Student: The target is a zinc-dependent peptidase from the Bacteroidota/Chlorobiota group: MSPVILVPLVPVQEEIVHELSIPLADVFHTTVVIESSIRGLVDRVYDFSRAQYNSTQLLTELLRRSDGISKILGITSVDLFIPVLTYVFGEAQLNGTVAVMSTYRLDDSIYGLPPDNIKFFERSLKEAVHELGHTFGLLHCEHYDCAMHSSTTVDDIDVKGATLCHECMRKIGIVK

The starting minibinder is: VNEFDLEGFTLDELIEYIEQLKEELKGRDIDEEDFEGYEEMDSEEAREAIERILRKYARYFAF

In silico complex, binder last:
């Protein structure tokens, strides 16, 4: 299995990046390392008319830092979009080397609710597994409890699991 | 939350995006009729087509 590199893209909750390492290593049966945070990279992709950050352009910026072997997950707290959507939780290269995710809409405080660190961690893990799954070649999965099941709202994330179903595990070669 | 934001696009931009979706889905198991006549659509038709394509073929997109 290709190693995974987590890249904190400032601004970001640094603690969440550290908390994801062991669970992601367990899900993908590979090593997970954290690189030094990068400042200023997300600012290059800010869109003033949207007041959001362009996720596809951020992927392109991150791709320039790829070694072509490792799976890179950029993690940031800024709000991401793709032009035809109101927002995304993340985006990935299908069967590629780079992905990005945002914790912005995973934090209950943006919905006017008290912070919930357990739920924030669970959501972040589900989203991280999802985007990394795409880099390993996984499409969206029809099983509602699989992390590869597509999600349009944070409630959709809350109803699925943080692991891959057996079929998805088989497709990426971590089980027979 | 409204997942689509298509109101700010010109017709030419919408048609171009349908072409990009068609190319991205090339080689996948799709109904060719979903892409018939898109060059003759008005803006409302093009927006509706984009939403249908993105929902119907969501499996193949990595976002």
């Amino acid at each position: 299995m290709s190693p995974v590199i987590l890249v904190p893209l400032v601004p970001v909750q640094e603690e969440i990046v550290h908390e994801l390492s062991i669970p992601l290593a367990d899900v993908f049966h590979t090593t997970v390392v954290i690189e030094s945070s990068i400042r200023g990279l997300v600012d290059r992709v800010y869109d003033f008319s949207r007041a959001q950050y362009n996720s596809t352009q951020l992927l392109t910026e991150l791709l320039r830092r790829s070694d072509g072997i490792s799976k890179i997950l950029g993690i940031t707290s800024v709000d991401l979009f793709i032009p035809v959507l109101t927002y995304v939780f993340g985006e990935a290269q299908l069967n590629g080397t780079v992905a990005v995710m945002s914790t912005y809409r995973l934090d209950d405080s943006i919905y006017g609710l008290p912070p919930d660190n357990i739920k924030f961690f669970e959501r972040s893990l589900k989203e991280a597994v999802h985007e990394l799954g795409h880099t390993f070649g996984l499409l969206h999965c029809e099983h509602y409890d699989c992390a590869m099941h597509s999600s349009t709202t944070v409630d959709d994330i809350d109803v699925k699991g943080a692991t891959l179903c057996h079929e998805c595990m088989r497709k990426i070669g971590i089980v027979k | 939350v409204n997942e689509f934001d298509l109101e700010g696009f010109t017709l030419d931009e919408l048609i171009e995006y349908i072409e990009q979706l068609k190319e991205e889905l090339k080689g996948r198991d799709i109904d060719e009729e979903d892409f018939e006549g898109y060059e003759e659509m008005d803006s409302e038709e093009a927006r509706e087509a984009i939403e249908r394509i993105l929902r119907k073929y969501a499996r193949y997109f990595a976002f």

Tutor: All the structures and binding outcomes here are computed predictions, not measurements.

Student: In round one, what do the binder mutations A58W and F63L do?

Tutor: The design ranks far higher and becomes the reference. At the end of the binder's second helix, W58 keeps alanine's backbone hydrogen bond to target H140 and adds packing against that histidine. At the binder's C-terminus, L63 still packs against target I82 and E91, giving up phenylalanine's contact with L85 but gaining backbone hydrogen bonds to H130 and H140. The smaller leucine may let the chain end settle better, though either mutation could supply the gain.

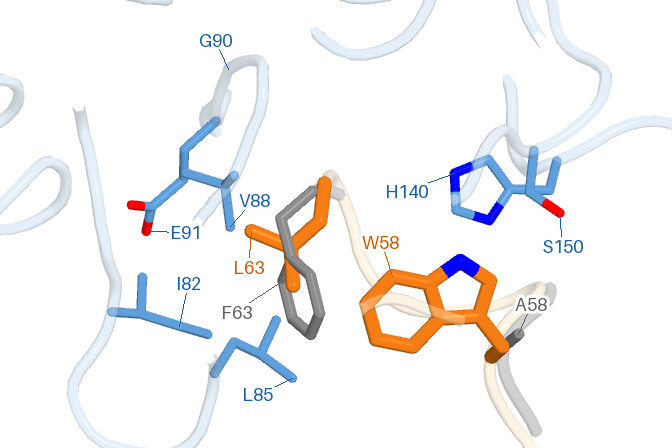
F63L and A58W near target I82, L85, E91 and H140, with old side chains gray, new ones orange and target residues blue. The close-ups each come from a single predicted structure, whose polar contacts are dashed; the description keeps to bonds found in a majority of the models.

Student: With those carried forward, what about E3Q and W58H?

Tutor: That pair scores below the reference. In the binder's N-terminal loop, Q3 keeps glutamate's hydrogen bonds to target T86, while its packing shifts from T86 to L85 and T152. H58 retains the backbone bond to target H140 but no longer packs against it. Losing tryptophan's broad ring is a plausible cost, although E3Q may contribute.

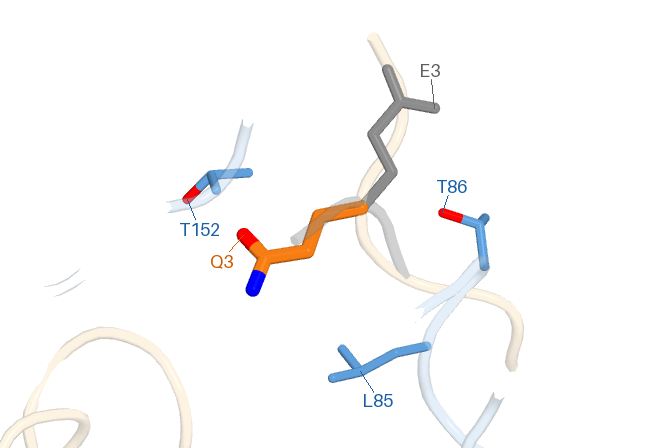
E3Q beside target L85, T86 and T152.

Student: Round three brings L6F and A62P. How does it fare?

Tutor: It is predicted to strengthen binding, and it becomes the reference. F6, in the N-terminal loop, lies against target V84 as leucine did, and binder I50 now joins it there. P62, in the C-terminal loop, preserves alanine's backbone bond to target A92 and its packing with A92, L94 and H134. Phenylalanine may cover the hydrophobic valine better, and proline may stiffen the tail, but their effects are not separated.

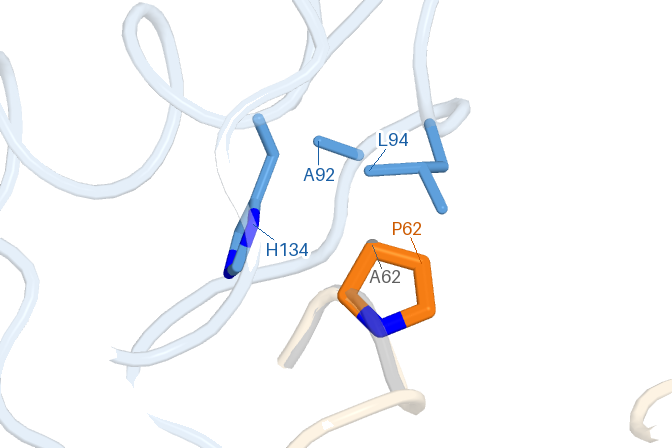
A62P among target A92, L94 and H134.

Student: What happens when F61L and L63Y go into this new reference?

Tutor: The variant ranks lower, so both are dropped. Binder position 61, in the tail, only grazes target H134 and H140 with either side chain. Y63 repeats leucine's packing with target I82 and E91 and its backbone bonds to H130 and H140. These contacts do not explain the decline.

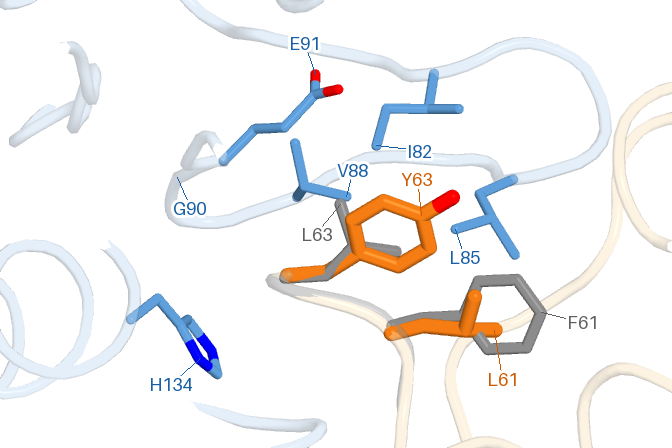
L63Y and F61L near target I82, E91 and H134.

Student: And L63Y paired with R59K?

Tutor: That scores level with the reference, which stays. K59, in the second helix, makes the same backbone bond to target H140 as arginine and keeps the positive charge. Y63 holds leucine's contacts and also reaches target L85. Tyrosine therefore seems tolerable, pointing to F61L as the previous round's problem, unless R59K is masking a cost.

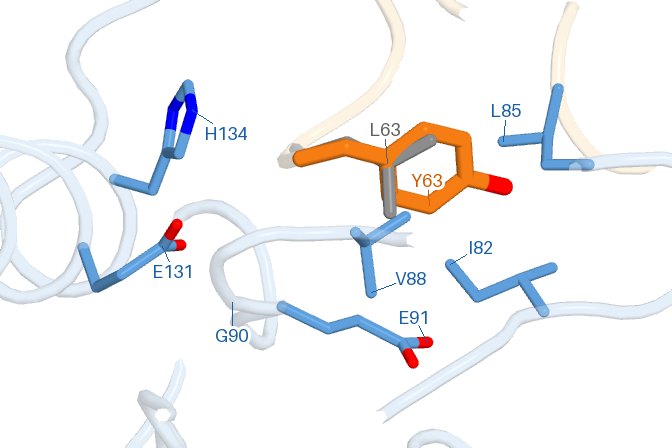
L63Y near target I82, L85 and E91.

Student: Round six has E3L and Y17H. What is the result?

Tutor: It is inferior by the score. L3 loses glutamate's hydrogen bonds to target T86 and only brushes that loop. H17, in the first helix, packs against target P83 and V84 but lacks tyrosine's hydrogen bond to the P83 backbone. Binder D5 also loses its salt bridge to target R50 and its backbone bond to V84. Although binder N2 picks up bonds to T86, the N-terminal loop appears less well attached.

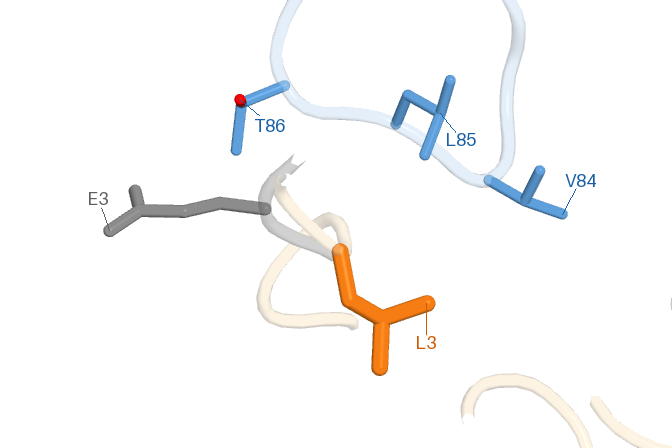
E3L beside target V84, L85 and T86.

Student: How about Y17F with L63N?

Tutor: The pair ranks far lower, and the binder adopts a different pose. F17 leaves target P83 and V84 for L94 and L139. N63 keeps the backbone bonds to target H130 and H140 but trades I82 and E91 for V88, F89 and G90. A small polar amide may be a poor substitute for leucine against isoleucine, though with the whole binder shifted, neither mutation can be singled out.

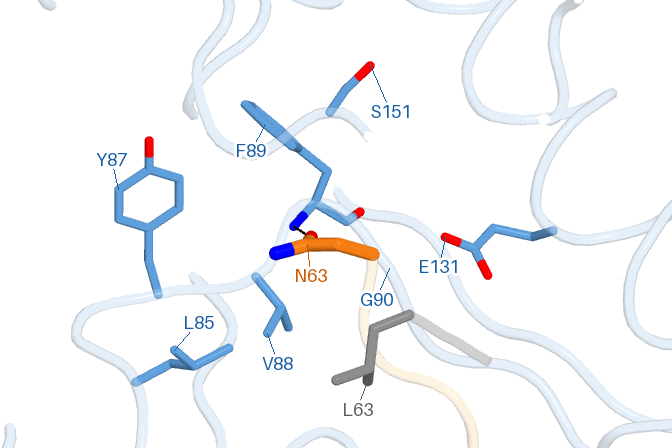
L63N near target V88, F89 and G90.

Student: What do N2L and Y17D give in round eight?

Tutor: The score is essentially unchanged, and the reference stands. Near the binder's N-terminus, L2 keeps asparagine's packing with target T152 but loses L85 and the hydrogen bond to the Y87 backbone. D17 loses the bond to target P83 and scarcely reaches V84. Those contacts appear dispensable, which makes E3L and L63N the likelier causes of the two preceding declines.

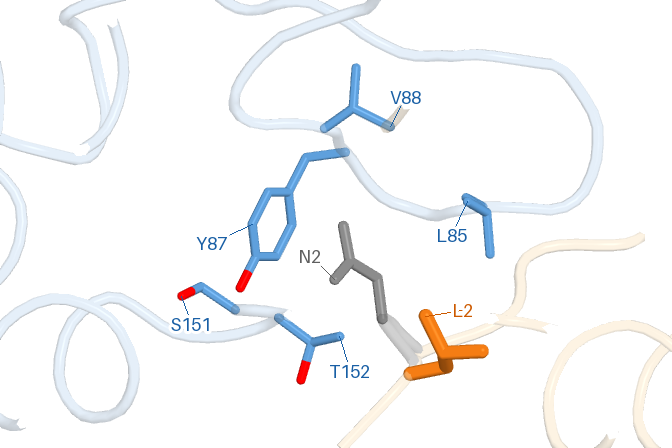
N2L near target L85, Y87 and T152.

Student: Next, R28Y and R59E?

Tutor: Together they are predicted to weaken binding. Binder position 28 sits in a loop at the fringe of the interface, hardly meeting target L94 with either residue. E59 keeps the backbone bond to target H140. The contacts offer no clear explanation, though removing two positive charges and adding a negative one could disturb the electrostatics of an already acidic binder.

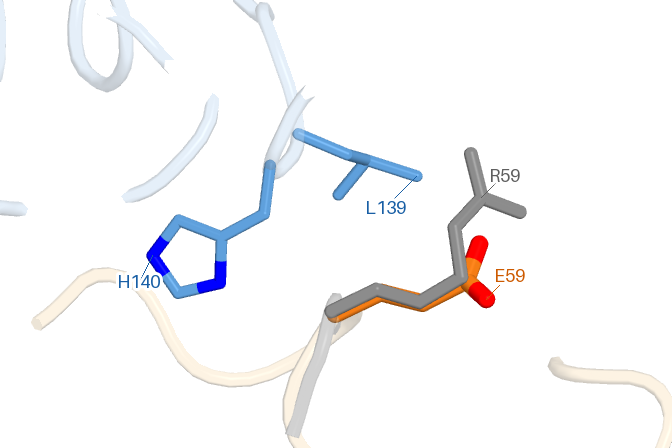
R59E beside target L139 and H140.

Student: Where do F6M and P62K leave the design?

Tutor: It scores far below the reference. M6 still touches target V84, and K62 retains proline's contacts with target A92, L94 and H134. The losses are at the binder's N-terminus, where V1, N2 and E3 give up contacts with target T152, Y87 and T86, respectively. Both mutations replace rings with flexible chains, and lysine brings charge next to a hydrophobic leucine, so the fit may suffer in ways the contacts do not show.

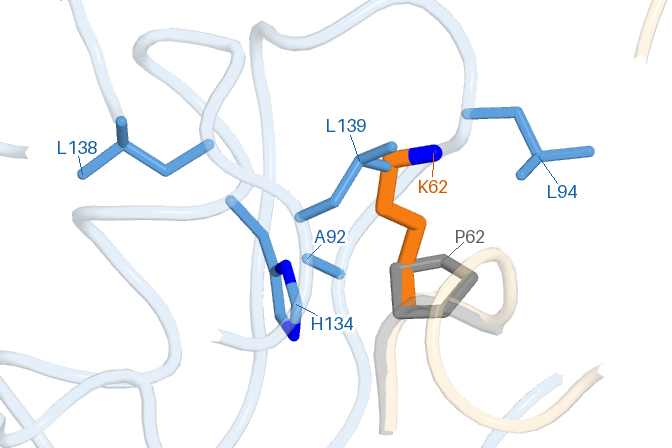
P62K among target A92, L94 and H134.

Student: Round eleven combines D5L and L63A. What follows?

Tutor: The design is far inferior by the score, and its pose changes. In the N-terminal loop, D5 has a salt bridge to target R50, a backbone bond to V84 and packing with T86, whereas L5 ends up against G137. A63 exchanges leucine's contacts for a backbone bond to target G90. Leucine cannot pair with arginine's charge, and alanine offers little hydrophobic surface, so both ends of the binder may lose an anchor.

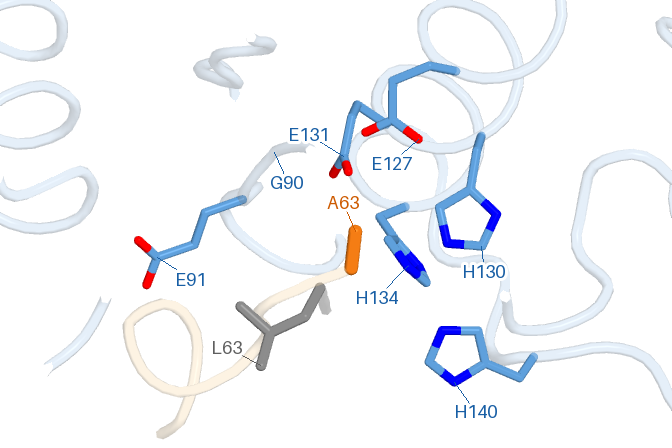
L63A near target G90, E91, H130 and H140.

Student: What about A46L and L63R?

Tutor: This variant ranks below the reference. Binder position 46, in the second helix, makes no lasting target contact before or after. R63 still packs against target I82 and E91, but one backbone bond moves from H130 to H134. Binder I50 also loses target V84, and binder W58 loses its packing with target L85. The long, charged arginine may unsettle the tail, or L46 may alter the binder's own packing.

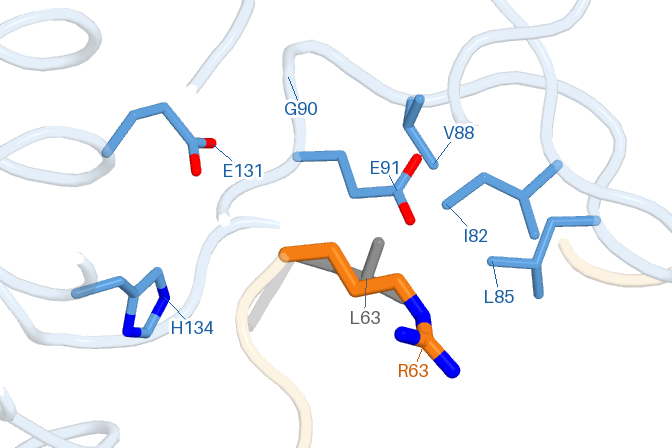
L63R near target I82, E91 and H134.

Student: And Y60A with a return to phenylalanine, L63F?

Tutor: Those are predicted to weaken binding greatly. At the end of the second helix, Y60 packs against target L139, which A60 can hardly reach. F63 regains target L85 but loses the backbone bond to H130, echoing the starting design. Both lost hydrophobic cover and a less well seated terminus could contribute.

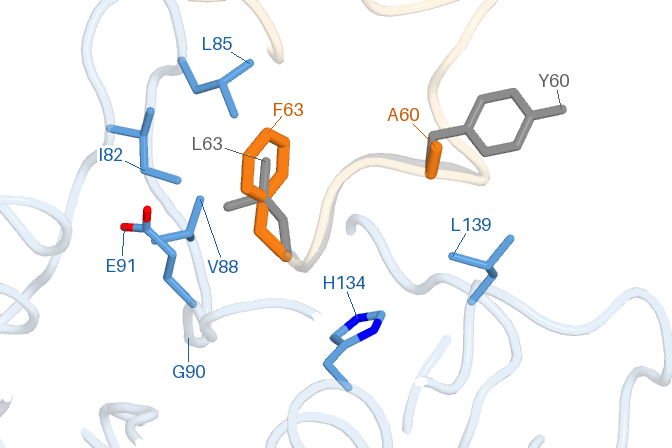
L63F and Y60A near target I82, L85, E91 and L139.

Student: Round fourteen has W58K and P62A. How does that compare?

Tutor: It ranks about even, so the reference is retained. K58 gives up tryptophan's packing with target L85 and H140, but keeps the backbone bond to H140, packs against S150 and hydrogen bonds to T152. A62 matches proline's contacts. Lysine may compensate through these polar neighbors. Proline also looks replaceable, so L6F may account for more of round three's gain, though that remains an inference.

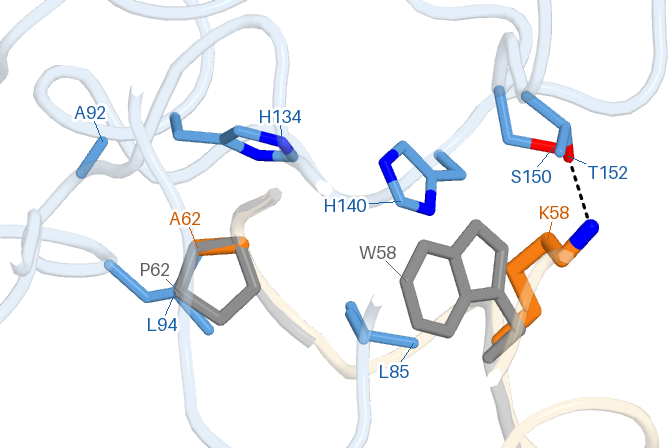
P62A and W58K near target A92, L94, H140, S150 and T152.

Student: What comes of W58Y and F61N?

Tutor: The variant scores far lower, with no reliable pose from which to read new contacts. In the reference, W58 lies against target L85 and H140, while F61 only skims H134 and H140. Both rounds that replace F61 fare worse, so its ring may support the binder's own structure, but W58Y could also be responsible.

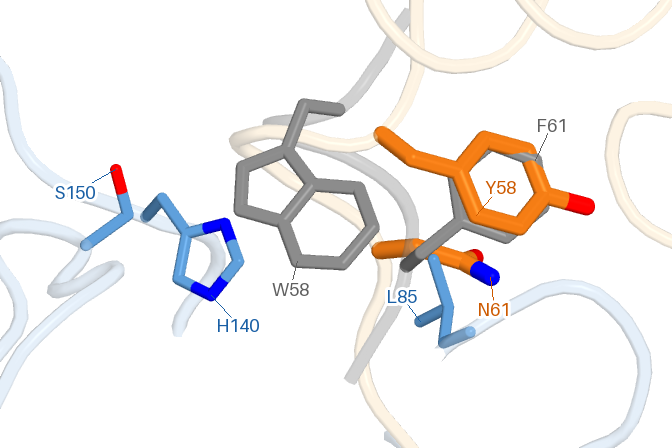
W58Y and F61N near target L85, H140 and S150, with the variant laid onto the reference's pose.

Student: And F4W with L63E?

Tutor: They rank far below the reference, and the binder's placement is too uncertain to assign contacts. In the reference, F4 in the N-terminal loop packs against target L85, and L63 against I82 and E91. Tryptophan might crowd the loop, while glutamate would bring negative charge close to target E91. Either explanation is tentative.

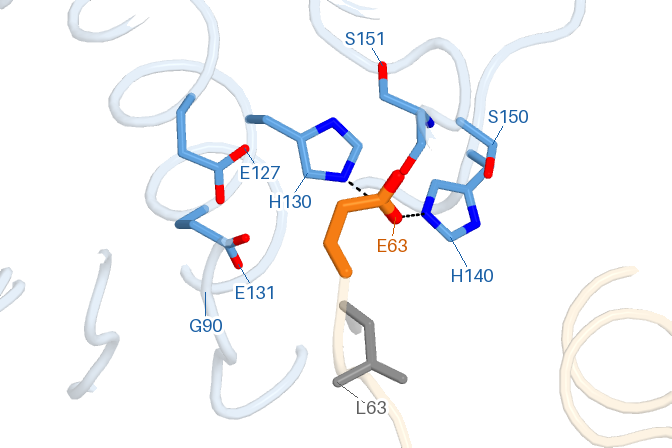
L63E near target H130, E131 and H140.

Student: Which design is best overall?

Tutor: The round three design, carrying L6F, A58W, A62P and F63L, ranks far above the start and has a confidently predicted interface. Its sequence is: VNEFDFEGFTLDELIEYIEQLKEELKGRDIDEEDFEGYEEMDSEEAREAIERILRKYWRYFPL

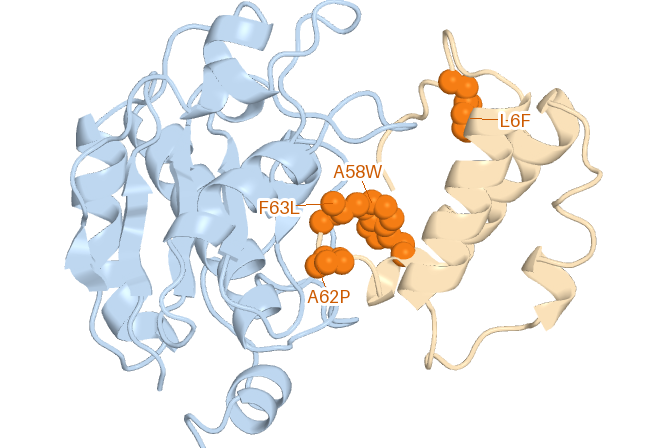
The final complex, with the target pale blue, the binder pale orange and side chains that differ from the start as orange spheres.

Student: So what does this target want from a binder?

Tutor: The predictions favor two attachments, though paired mutations leave each individual preference provisional. The binder's N-terminal loop follows target P83 to T86. Binder E3 and D5 supply backbone hydrogen bonds, with acidic D5 also pairing with target R50. Hydrophobic F4, F6 and F9 cover target L85, V84 and P83, helped by binder I50. Binder positions 2 and 17 seem more forgiving.

The binder's C-terminal segment bonds through its backbone to target A92, H130 and H140. Here the predictions favor tryptophan at 58, with lysine a possible alternative, a positive residue at 59, tyrosine at 60 against target L139, and phenylalanine at 61. Position 62 suits compact proline or alanine, and 63 suits leucine, or perhaps tyrosine, against target I82 and E91.

They argue against leucine at 3 or 5, stripping the rings from 60 or 61, lysine at 62, and charged or small side chains at 63.